Antibody Fv replacements against a GNAT family acetyltransferase

A cysteine, set in a helix just beyond a pair of acidic residues, was the most distinctive residue of the site on this target, a GNAT family acetyltransferase from Eubacteriales. The binder was an antibody Fv with a heavy chain (HC) and a light chain (LC). All structures and binding outcomes were computational estimates, and none was measured.

Target: MVKREDLYGIAYYKKAVYYGSTKPDLRFRIAWNKKDDTLEAAVWKEPYCYDVTPEEEIERKVFSANDEGLCQITDWINEKAN

Starting design: VH: QVQLQESGAELVRPGASVKLSCKASGYTSTYYYMNWVKQRPGQGLEWIGNIFVYDDAANYNQKFKDKATLTVDKSSNTAYIQLSSPTSEDSAVYYCTRTEDELTYWGQGTTLTVSA VL: DIQLTQSPALMSASPGEKVTMTCSASSSVNLIYWYQQKPRSSPKPWIYLDSKLASGVPARFSGSGSGTSYSLTISSMEAEDAATYYCQQEGPRTVTFGGGTKLELK

This is the structural model for those sequences.
């Protein structure tokens, strides 16, 4: 289970792409889209990293680039980990 | 504009529990961390901990986990810090701080004096 | 926990001098904030995202660095710049401040 406090503040995501994982086998990526000022969350199953995982196996969703968006990302990741 | 209004100065005796407050205004969302920072006279800044107002999740600096308790009242958008068993080492200015859009806003500070 | 060490702890500069102070991290950090504090006042946001100036901060200030080493530079000291400057980092669940650099007018 991913909690909001397991993530950085919004400023981090405006500087760096974040990669994480949660049980049992879900990996995730959070990246800022500067043009739209949004966060893109991506999720996929083990065993491969983002760059190697086939595109059809990656799900993506766009969220607001703020603390509410980060909370919604944690909820979405946890839904997909079920 | 986010504004942080802290409670007034306190003078307490050793061992008398004390609760300081910080009211946030100019922002209606509960999706934010309120941080608390201690500064002793002539000393630097020490982070005590924070609390996420939306879900009451608190994180503490290990140094303060047995000293400070952080709470929030969402209906009044007010955060609290309670200090247990105060000693002279707890005499300091206590700031609340909040980050919005990569910038951190600071309250005016509350001076706590624990009498000898 | 990450420790931030600011150097020097105390420094002086005459009007017009270039000032540089440093913030060193015990391990690599991704992001540093800087604050200015004058006596009897709360700290003010000064530099965020390592190098961006907060509103109202004069253009003579700049921030730079990466990894374990960050700096704040004043290209030409002015009397109003005398203050204590703090660096700060944040991670998940924790925040750390540096010990501060007190800058005095010579």
């Amino acid at each position: 289970m991913v909690k909001r406090e397991d993530l950085y503040g919004i400023a981090y995501y405006k500087k760096a792409v974040y990669y994480g994982s949660t049980k049992p086998d879900l990996r995730f990526r959070i990246a800022w889209n500067k043009k739209d000022d949004t966060l893109e969350a991506a999720v996929w199953k083990e065993p491969y990293c983002y760059d190697v995982t086939p595109e059809e196996e990656i799900e993506r969703k766009v969220f607001s680039a703020n603390d509410e968006g980060l909370c919604q990302i944690t909820d979405w990741i946890n839904e997909k980990a079920n | 504009q986010v504004q942080l209004q802290e409670s007034g100065a306190e003078l307490v005796r050793p061992g008398a529990s004390v609760k300081l407050s910080c009211k946030a205004s100019g922002y209606t969302s509960t999706y934010y961390y309120m941080n608390w920072v201690k500064q002793r006279p002539g000393q630097g800044l020490e982070w005590i901990g924070n609390i996420f107002v939306y879900d009451d999740a608190a994180n503490y600096n290990q140094k303060f986990k047995d000293k400070a308790t952080l709470t929030v009242d969402k209906s009044s958008n007010t955060a609290y810090i309670q200090l247990s068993s105060p000693t002279s080492e707890d005499s300091a200015v206590y700031y609340c701080t909040r980050t919005e859009d990569e910038l951190t806003y600071w309250g005016q500070g509350t001076t706590l004096t624990v009498s000898a | 926990d990450i420790q931030l060490t600011q150097s020097p702890a105390l420094m002086s500069a005459s009007p017009g001098e270039k000032v540089t102070m440093t913030c060193s991290a015990s391990s690599s950090v991704n992001l540093i904030y800087w604050y200015q504090q004058k006596p009897r006042s709360s700290p003010k946001p000064w530099i965020y995202l390592d190098s961006k100036l907060a509103s109202g901060v004069p253009a003579r200030f700049s921030g730079s660095g990466s990894g374990t080493s960050y700096s704040l530079t004043i290209s030409s000291m002015e009397a109003e710049d005398a203050a204590t400057y703090y660096c700060q980092q944040e991670g998940p669940r924790t925040v750390t401040f540096g010990g501060g650099t007190k800058l005095e007018l010579k």

Numbering ran sequentially along each chain, with no antibody scheme applied. Binder residues are marked HC or LC, and unmarked residues are the target's.

In the starting model, the cysteine, C71, lay against HC Y31 and HC F52, while LC P92 and LC R93 covered the stretch from E5 to Y8. HC E102 and LC D50 formed salt bridges with K14 and K15, respectively. Each round applied script-chosen replacements to the working design, meaning the best found up to then.

Round 1. The complex with the LC V29D/L31P variant was predicted to be tighter than the starting one. In CDR-L1, leucine had rested only on A11, whereas proline lay across A11, Y12 and K15. The aspartate grazed Y12, K15 and A16, where valine had made no lasting contact, and framework residue LC Y70 gained a hydrogen bond to K15. A rigid ring may have fitted the loop to this helix, though the replacements were not separated. Both were carried forward.

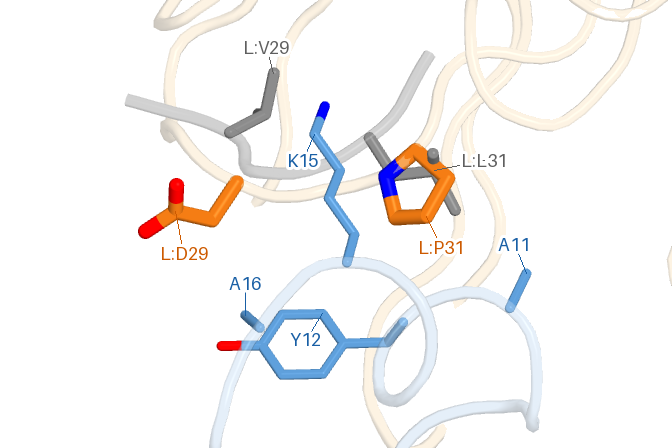
LC V29D/L31P beside A11, Y12, K15 and A16, with old side chains gray, new ones orange and target residues blue. In every panel, a dashed line is a polar contact in that particular model; the description keeps to bonds found in a majority of the models.

Round 2. Note on HC N59D/LC D29G: predicted affinity weakened. HC position 59, in CDR-H2, stayed at the fringe of E5, and the glycine made a backbone hydrogen bond to K15. LC R93, however, lost its salt bridge and backbone hydrogen bond with E5. An acid added near E5 or one removed near K15 could each have been costly. Neither replacement was kept.

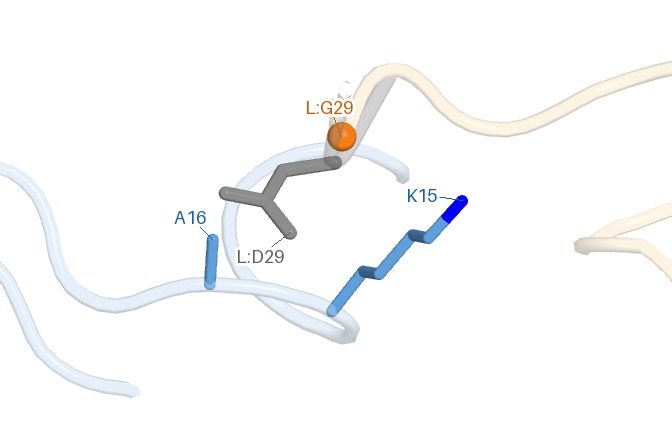
LC D29G with K15 and A16.

Round 3. If tested, HC Y31F/LC D29R was expected to come out far behind the working design. In CDR-H1, phenylalanine kept the tyrosine's contacts with D67, E68 and C71. The arginine settled against Y12, while LC R93 lost its backbone bond to E5. Reversing a charge near K15 was a plausible cause, but the missing hydroxyl could not be excluded.

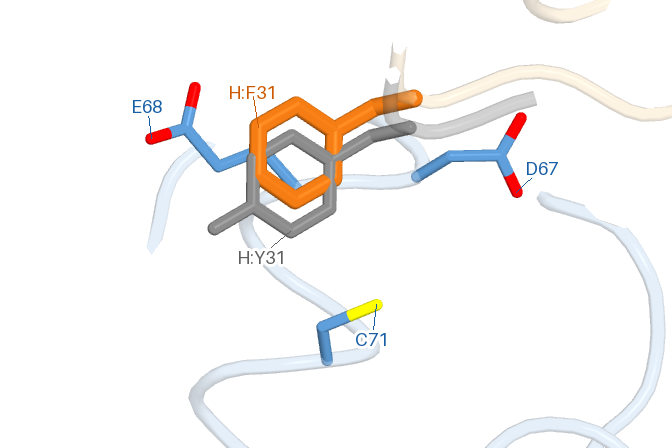
HC Y31F with D67, E68 and C71.

Round 4. Assessed for binding to the target, LC P31N was modelled to bind far less strongly than the working design. Asparagine only skimmed A11, Y12 and K15, where proline had sat snugly, and the bond from LC Y70 to K15 disappeared. This lone replacement showed that the proline mattered, probably through its nonpolar ring, its constrained backbone or both.

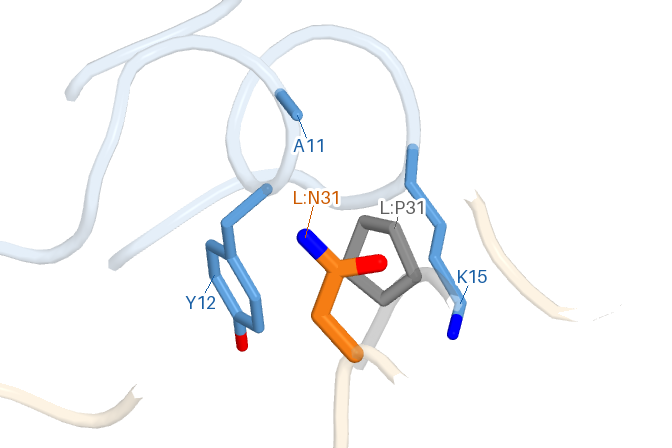
LC P31N with A11, Y12 and K15.

Round 5. For LC L49Q, the direction of change in predicted binding was essentially none. This CDR-L2 position traded nonpolar contact with A11 for a hydrogen bond to the same residue's backbone. One interaction apparently made up for the other, and the leucine stayed.

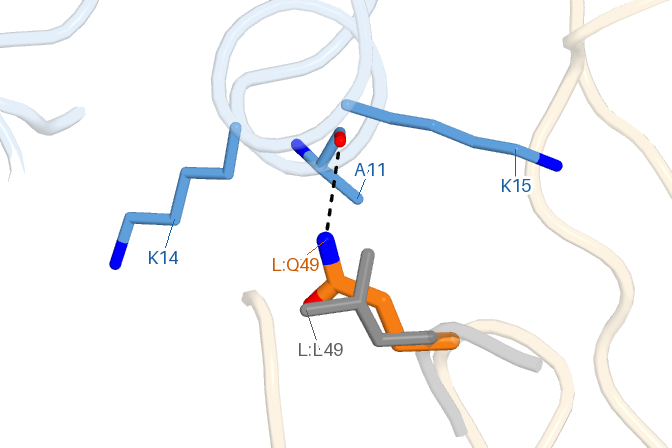
LC L49Q with A11, K14 and K15.

Round 6. Modelling suggested that, upon LC N30I, the binder gained affinity. Asparagine had leaned on Y12 and made a backbone hydrogen bond to K15, whereas isoleucine lay against Y8. The K14 salt bridge passed from HC E102 to HC D101 within CDR-H3, and HC F52 reached D67. A branched, nonpolar side chain may have suited these tyrosine-rich surroundings, although the gain could not be assigned to any one contact. LC N30I joined the working design.

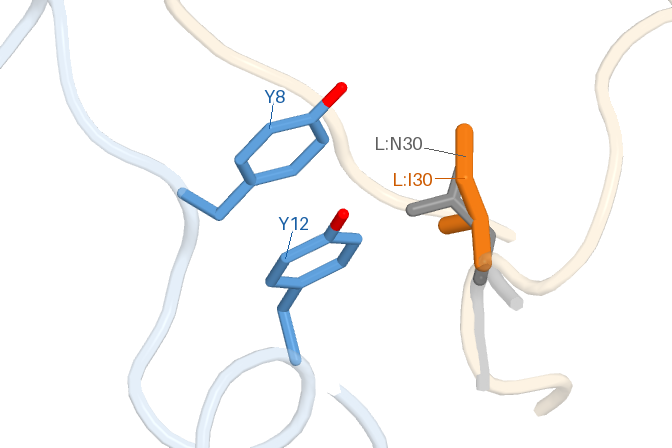
LC N30I with Y8 and Y12.

Round 7. The complex with the HC N59H/LC I30E variant was predicted to be less tight than that of the working design. Histidine drew closer to E5, and glutamate touched both Y8 and Y12, with a backbone hydrogen bond to K15. The K14 salt bridge returned to HC E102. The added contact did not pay, perhaps because a carboxylate gives up favorable hydration when pressed against aromatic rings.

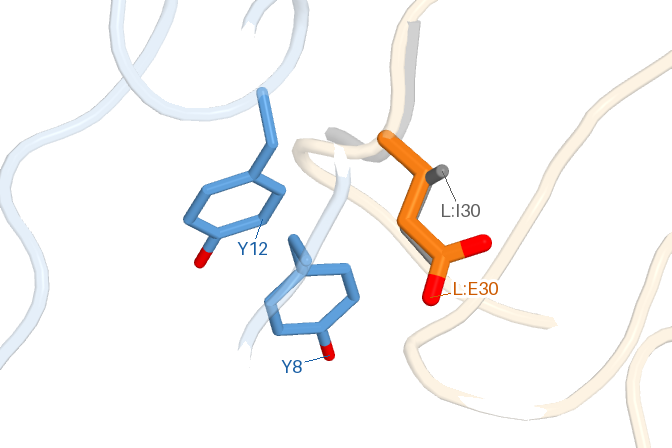
LC I30E with Y8 and Y12.

Round 8. Note on LC Y33L/P92K: computed affinity stayed about as it was. In CDR-L3, lysine preserved the proline's contacts with D6, L7 and Y8 and extended to hydrogen-bond with Y18. The leucine gave up a faint contact with A11, LC R93 lost its backbone bond to E5, and K14 again paired with HC E102. Gains and losses may have cancelled, and the pair was not adopted.

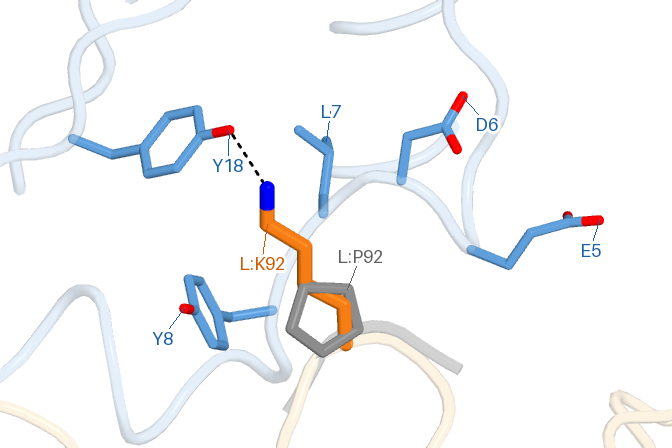
LC P92K with E5, D6, L7, Y8 and Y18.

Round 9. LC P92W was expected, if tested, to finish behind the working design. Tryptophan met D6 and Y8 and hydrogen-bonded to the D6 backbone, but it lost the proline's contact with L7. LC I30 also came away from Y8. The large ring seemed a poorer fit for this stretch despite its extra bond.

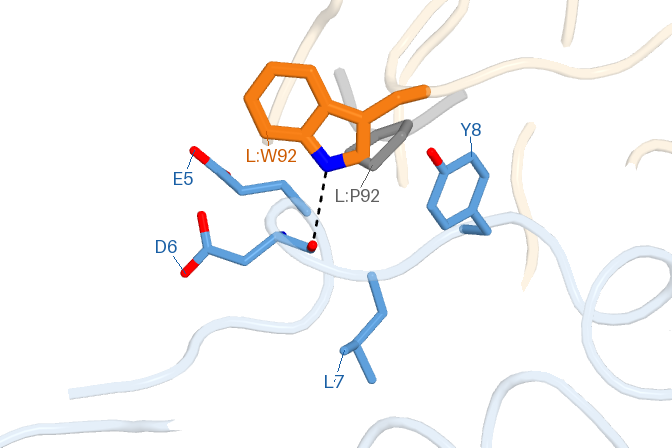
LC P92W with E5, D6, L7 and Y8.

Round 10. When binding was assessed for LC P92S, the variant was predicted to bind less strongly than the working design. Serine retained Y8 but not D6 or L7, and LC L49 slipped off A11. A small polar side chain probably covered too little of this surface. As with tryptophan, the decline came with a loss of L7 contact.

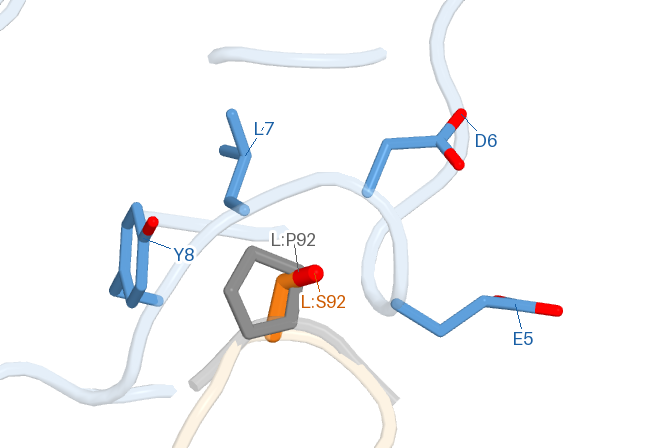
LC P92S with E5, D6, L7 and Y8.

Round 11. For HC D101E/LC P31L, the direction of modelled binding was downward. The longer acid left K14 to HC E102 and merely brushed I10 and A11. Leucine met the same residues as proline (A11, Y12 and K15), but neighboring LC I30 left Y8. That hinted that proline shaped the loop as well as filling space, though either replacement could have caused the decline.

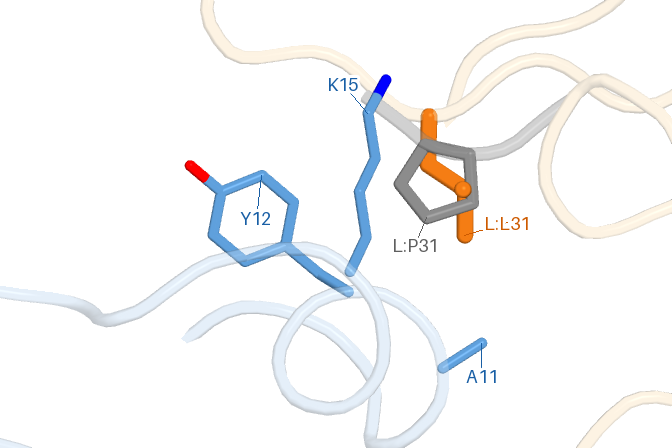
LC P31L with A11, Y12 and K15.

Round 12. Modelling suggested that, upon HC Y32L/LC Y33M, the binder roughly retained its affinity. The tyrosines had made only glancing contact, with D67 and A11 respectively, and neither new residue held any steadily. The K14 salt bridge moved to HC E102. Both rings appeared peripheral, and the working design was left unchanged.

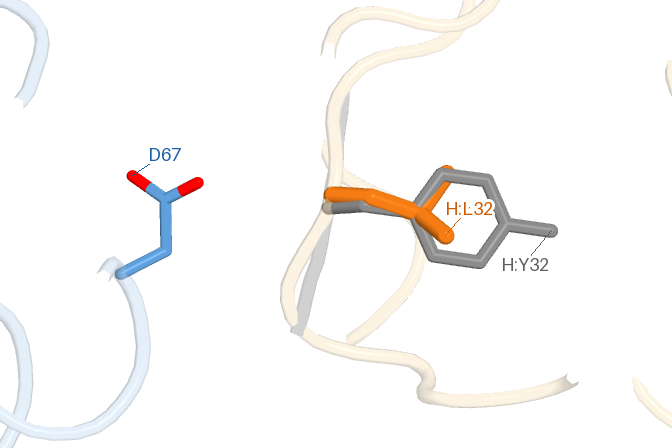
HC Y32L with D67.

Round 13. The complex with the LC E90A/P92L variant was computed to be looser than that of the working design. Alanine stayed near Y8 but lost the glutamate's faint touch on G9. Leucine kept D6, L7 and Y8, so covering those residues did not guarantee an equal result. LC I30 parted from Y8 and HC D101 sat less closely on K14, but the contacts gave no clear cause.

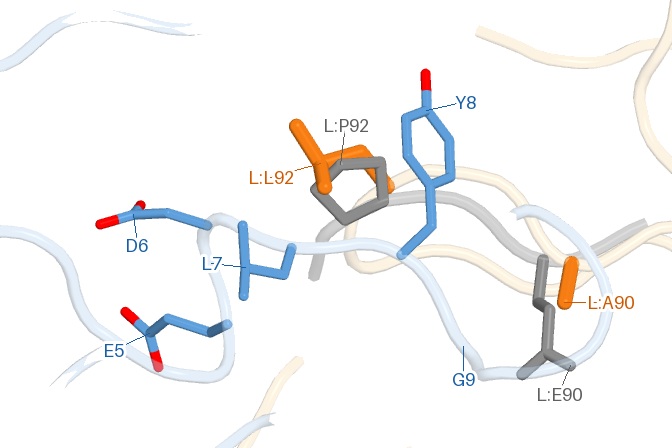
LC E90A/P92L with E5, D6, L7, Y8 and G9.

Round 14. Note on HC Y31L/LC D29S: predicted affinity fell. Leucine held E68 and C71 but no longer reached D67, and HC F52 lost D67 too. Serine sat closer to Y12 than aspartate had. Reduced aromatic cover of the cysteine's helix or the loss of an acid near K15 could have been responsible. As in round 3, the positions changed together and could not be told apart.

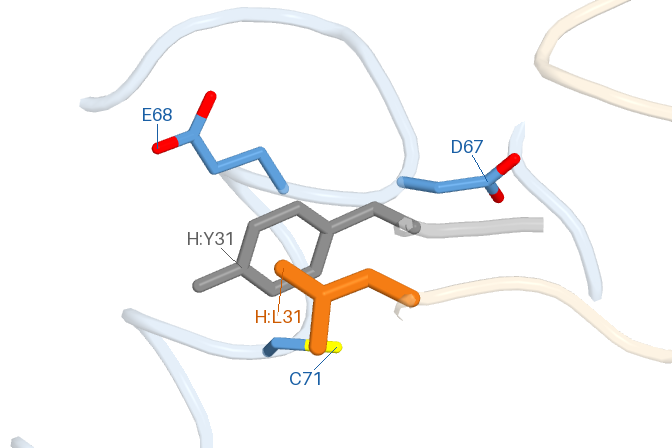
HC Y31L with D67, E68 and C71.

Round 15. In a test, HC N59K/LC G91Y was expected to trail the working design. Lysine lost the asparagine's light contact with E5, while tyrosine rested on Y8, which glycine had hardly reached. HC F52 came off D67. A bulky residue in place of glycine may have strained CDR-L3, but the lysine was also a candidate.

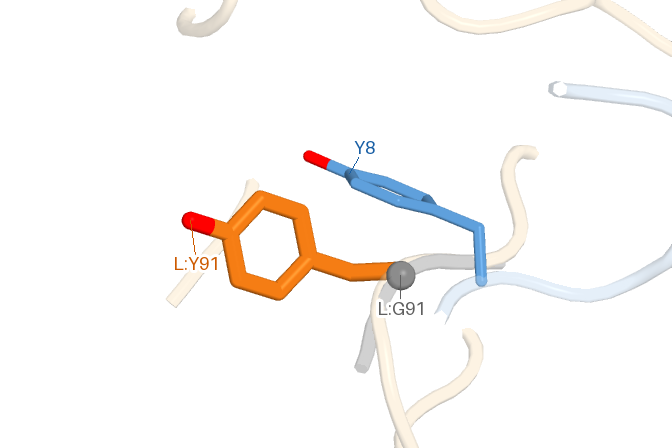
LC G91Y with Y8.

Round 16. Assessed alone, HC N59K was predicted to bind less strongly than the working design. Lysine, like asparagine, remained at the edge of E5, and it formed no salt bridge despite its opposite charge. LC R93 lost its backbone bond to E5, and K14 switched to HC E102. The lysine may have disturbed the way LC R93 held E5, and it could have accounted for some of the previous round's decline.

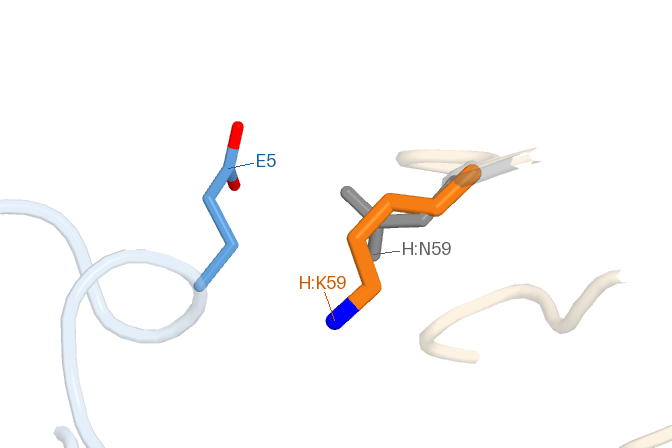
HC N59K with E5.

Round 17. For HC A57N/LC I30Y, the direction of predicted binding was steeply downward. The CDR-H2 alanine had grazed E5, and the isoleucine had lain on Y8. The variant could not be placed reliably on the target, so there were no new contacts to explain the loss.

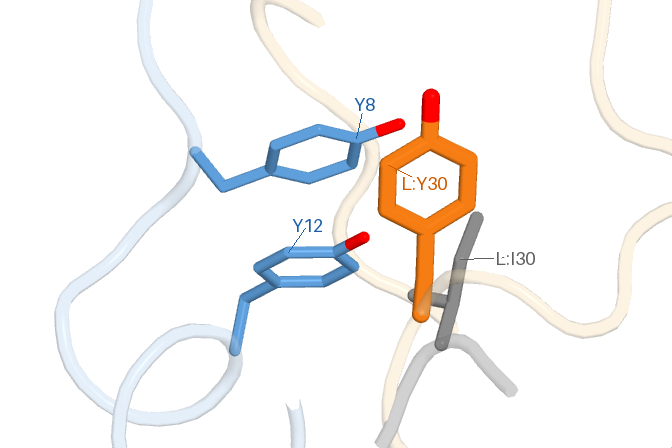
LC I30Y with Y8 and Y12, the variant laid onto the earlier design's pose.

Round 18. Modelling suggested that, upon LC I30V, the binder kept about the same affinity. Valine lacked the isoleucine's contact with Y8 but made a backbone hydrogen bond to K15, and K14 paired with HC E102. The benefit at this position therefore seemed to lie in a compact, branched, nonpolar residue more than in touching Y8. Isoleucine was retained.

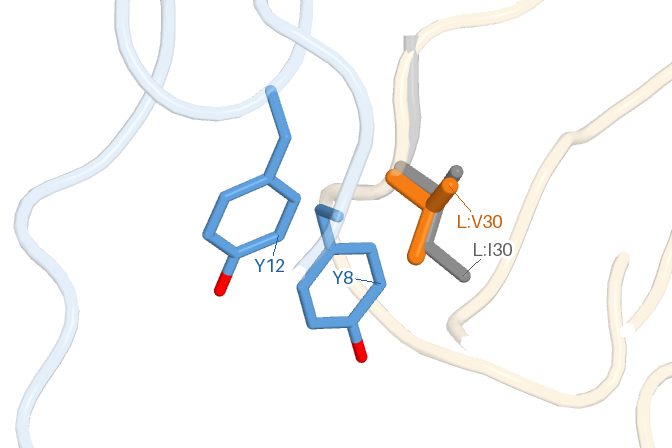
LC I30V with Y8 and Y12.

The best design overall was that of round 6, carrying LC V29D/N30I/L31P with an unchanged HC. It was predicted to bind far better than the starting design, and its interface was modelled with confidence.

Final design: VH: QVQLQESGAELVRPGASVKLSCKASGYTSTYYYMNWVKQRPGQGLEWIGNIFVYDDAANYNQKFKDKATLTVDKSSNTAYIQLSSPTSEDSAVYYCTRTEDELTYWGQGTTLTVSA VL: DIQLTQSPALMSASPGEKVTMTCSASSSDIPIYWYQQKPRSSPKPWIYLDSKLASGVPARFSGSGSGTSYSLTISSMEAEDAATYYCQQEGPRTVTFGGGTKLELK

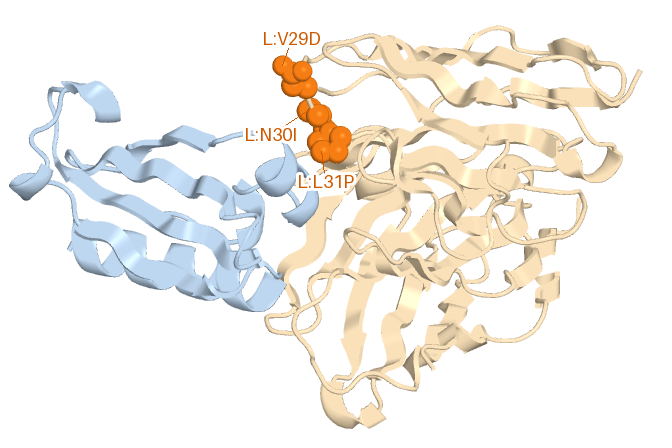
The final complex, with the target pale blue, the binder pale orange and the side chains of LC V29D/N30I/L31P as orange spheres.

On the helix bearing A11, Y12 and K15, the predictions favored proline at LC 31, with isoleucine or valine beside it at LC 30. They also favored keeping aspartate at LC 29, although that position was never varied alone. In the best model, K15 was held by LC D50 and LC Y70, and K14 had an acidic partner in CDR-H3, a role that either HC D101 or HC E102 could fill. LC 49 accepted leucine or glutamine against A11.

Along E5 to Y8, the predictions favored proline at LC 92, spanning D6, L7 and Y8, with lysine tolerated in a paired replacement. Next to it, LC R93 supplied the positive charge for E5 and D6. Around C71 and R4, the favored design kept the aromatic rings of HC Y31, HC Y33 and HC F52. The last two, like LC R93, LC D50 and LC Y70, were never replaced, so their roles rested on modelled contacts alone.

The predictions argued most directly against asparagine at LC 31, tryptophan or serine at LC 92, and lysine at HC 59. Paired replacements also cast doubt on glutamate or tyrosine at LC 30, arginine at LC 29 and the removal of tyrosine from HC 31. Overall they favored compact, close-fitting loop residues and acids near K14 and K15, while extra bulk or an extra hydrogen bond was no assurance of better predicted binding.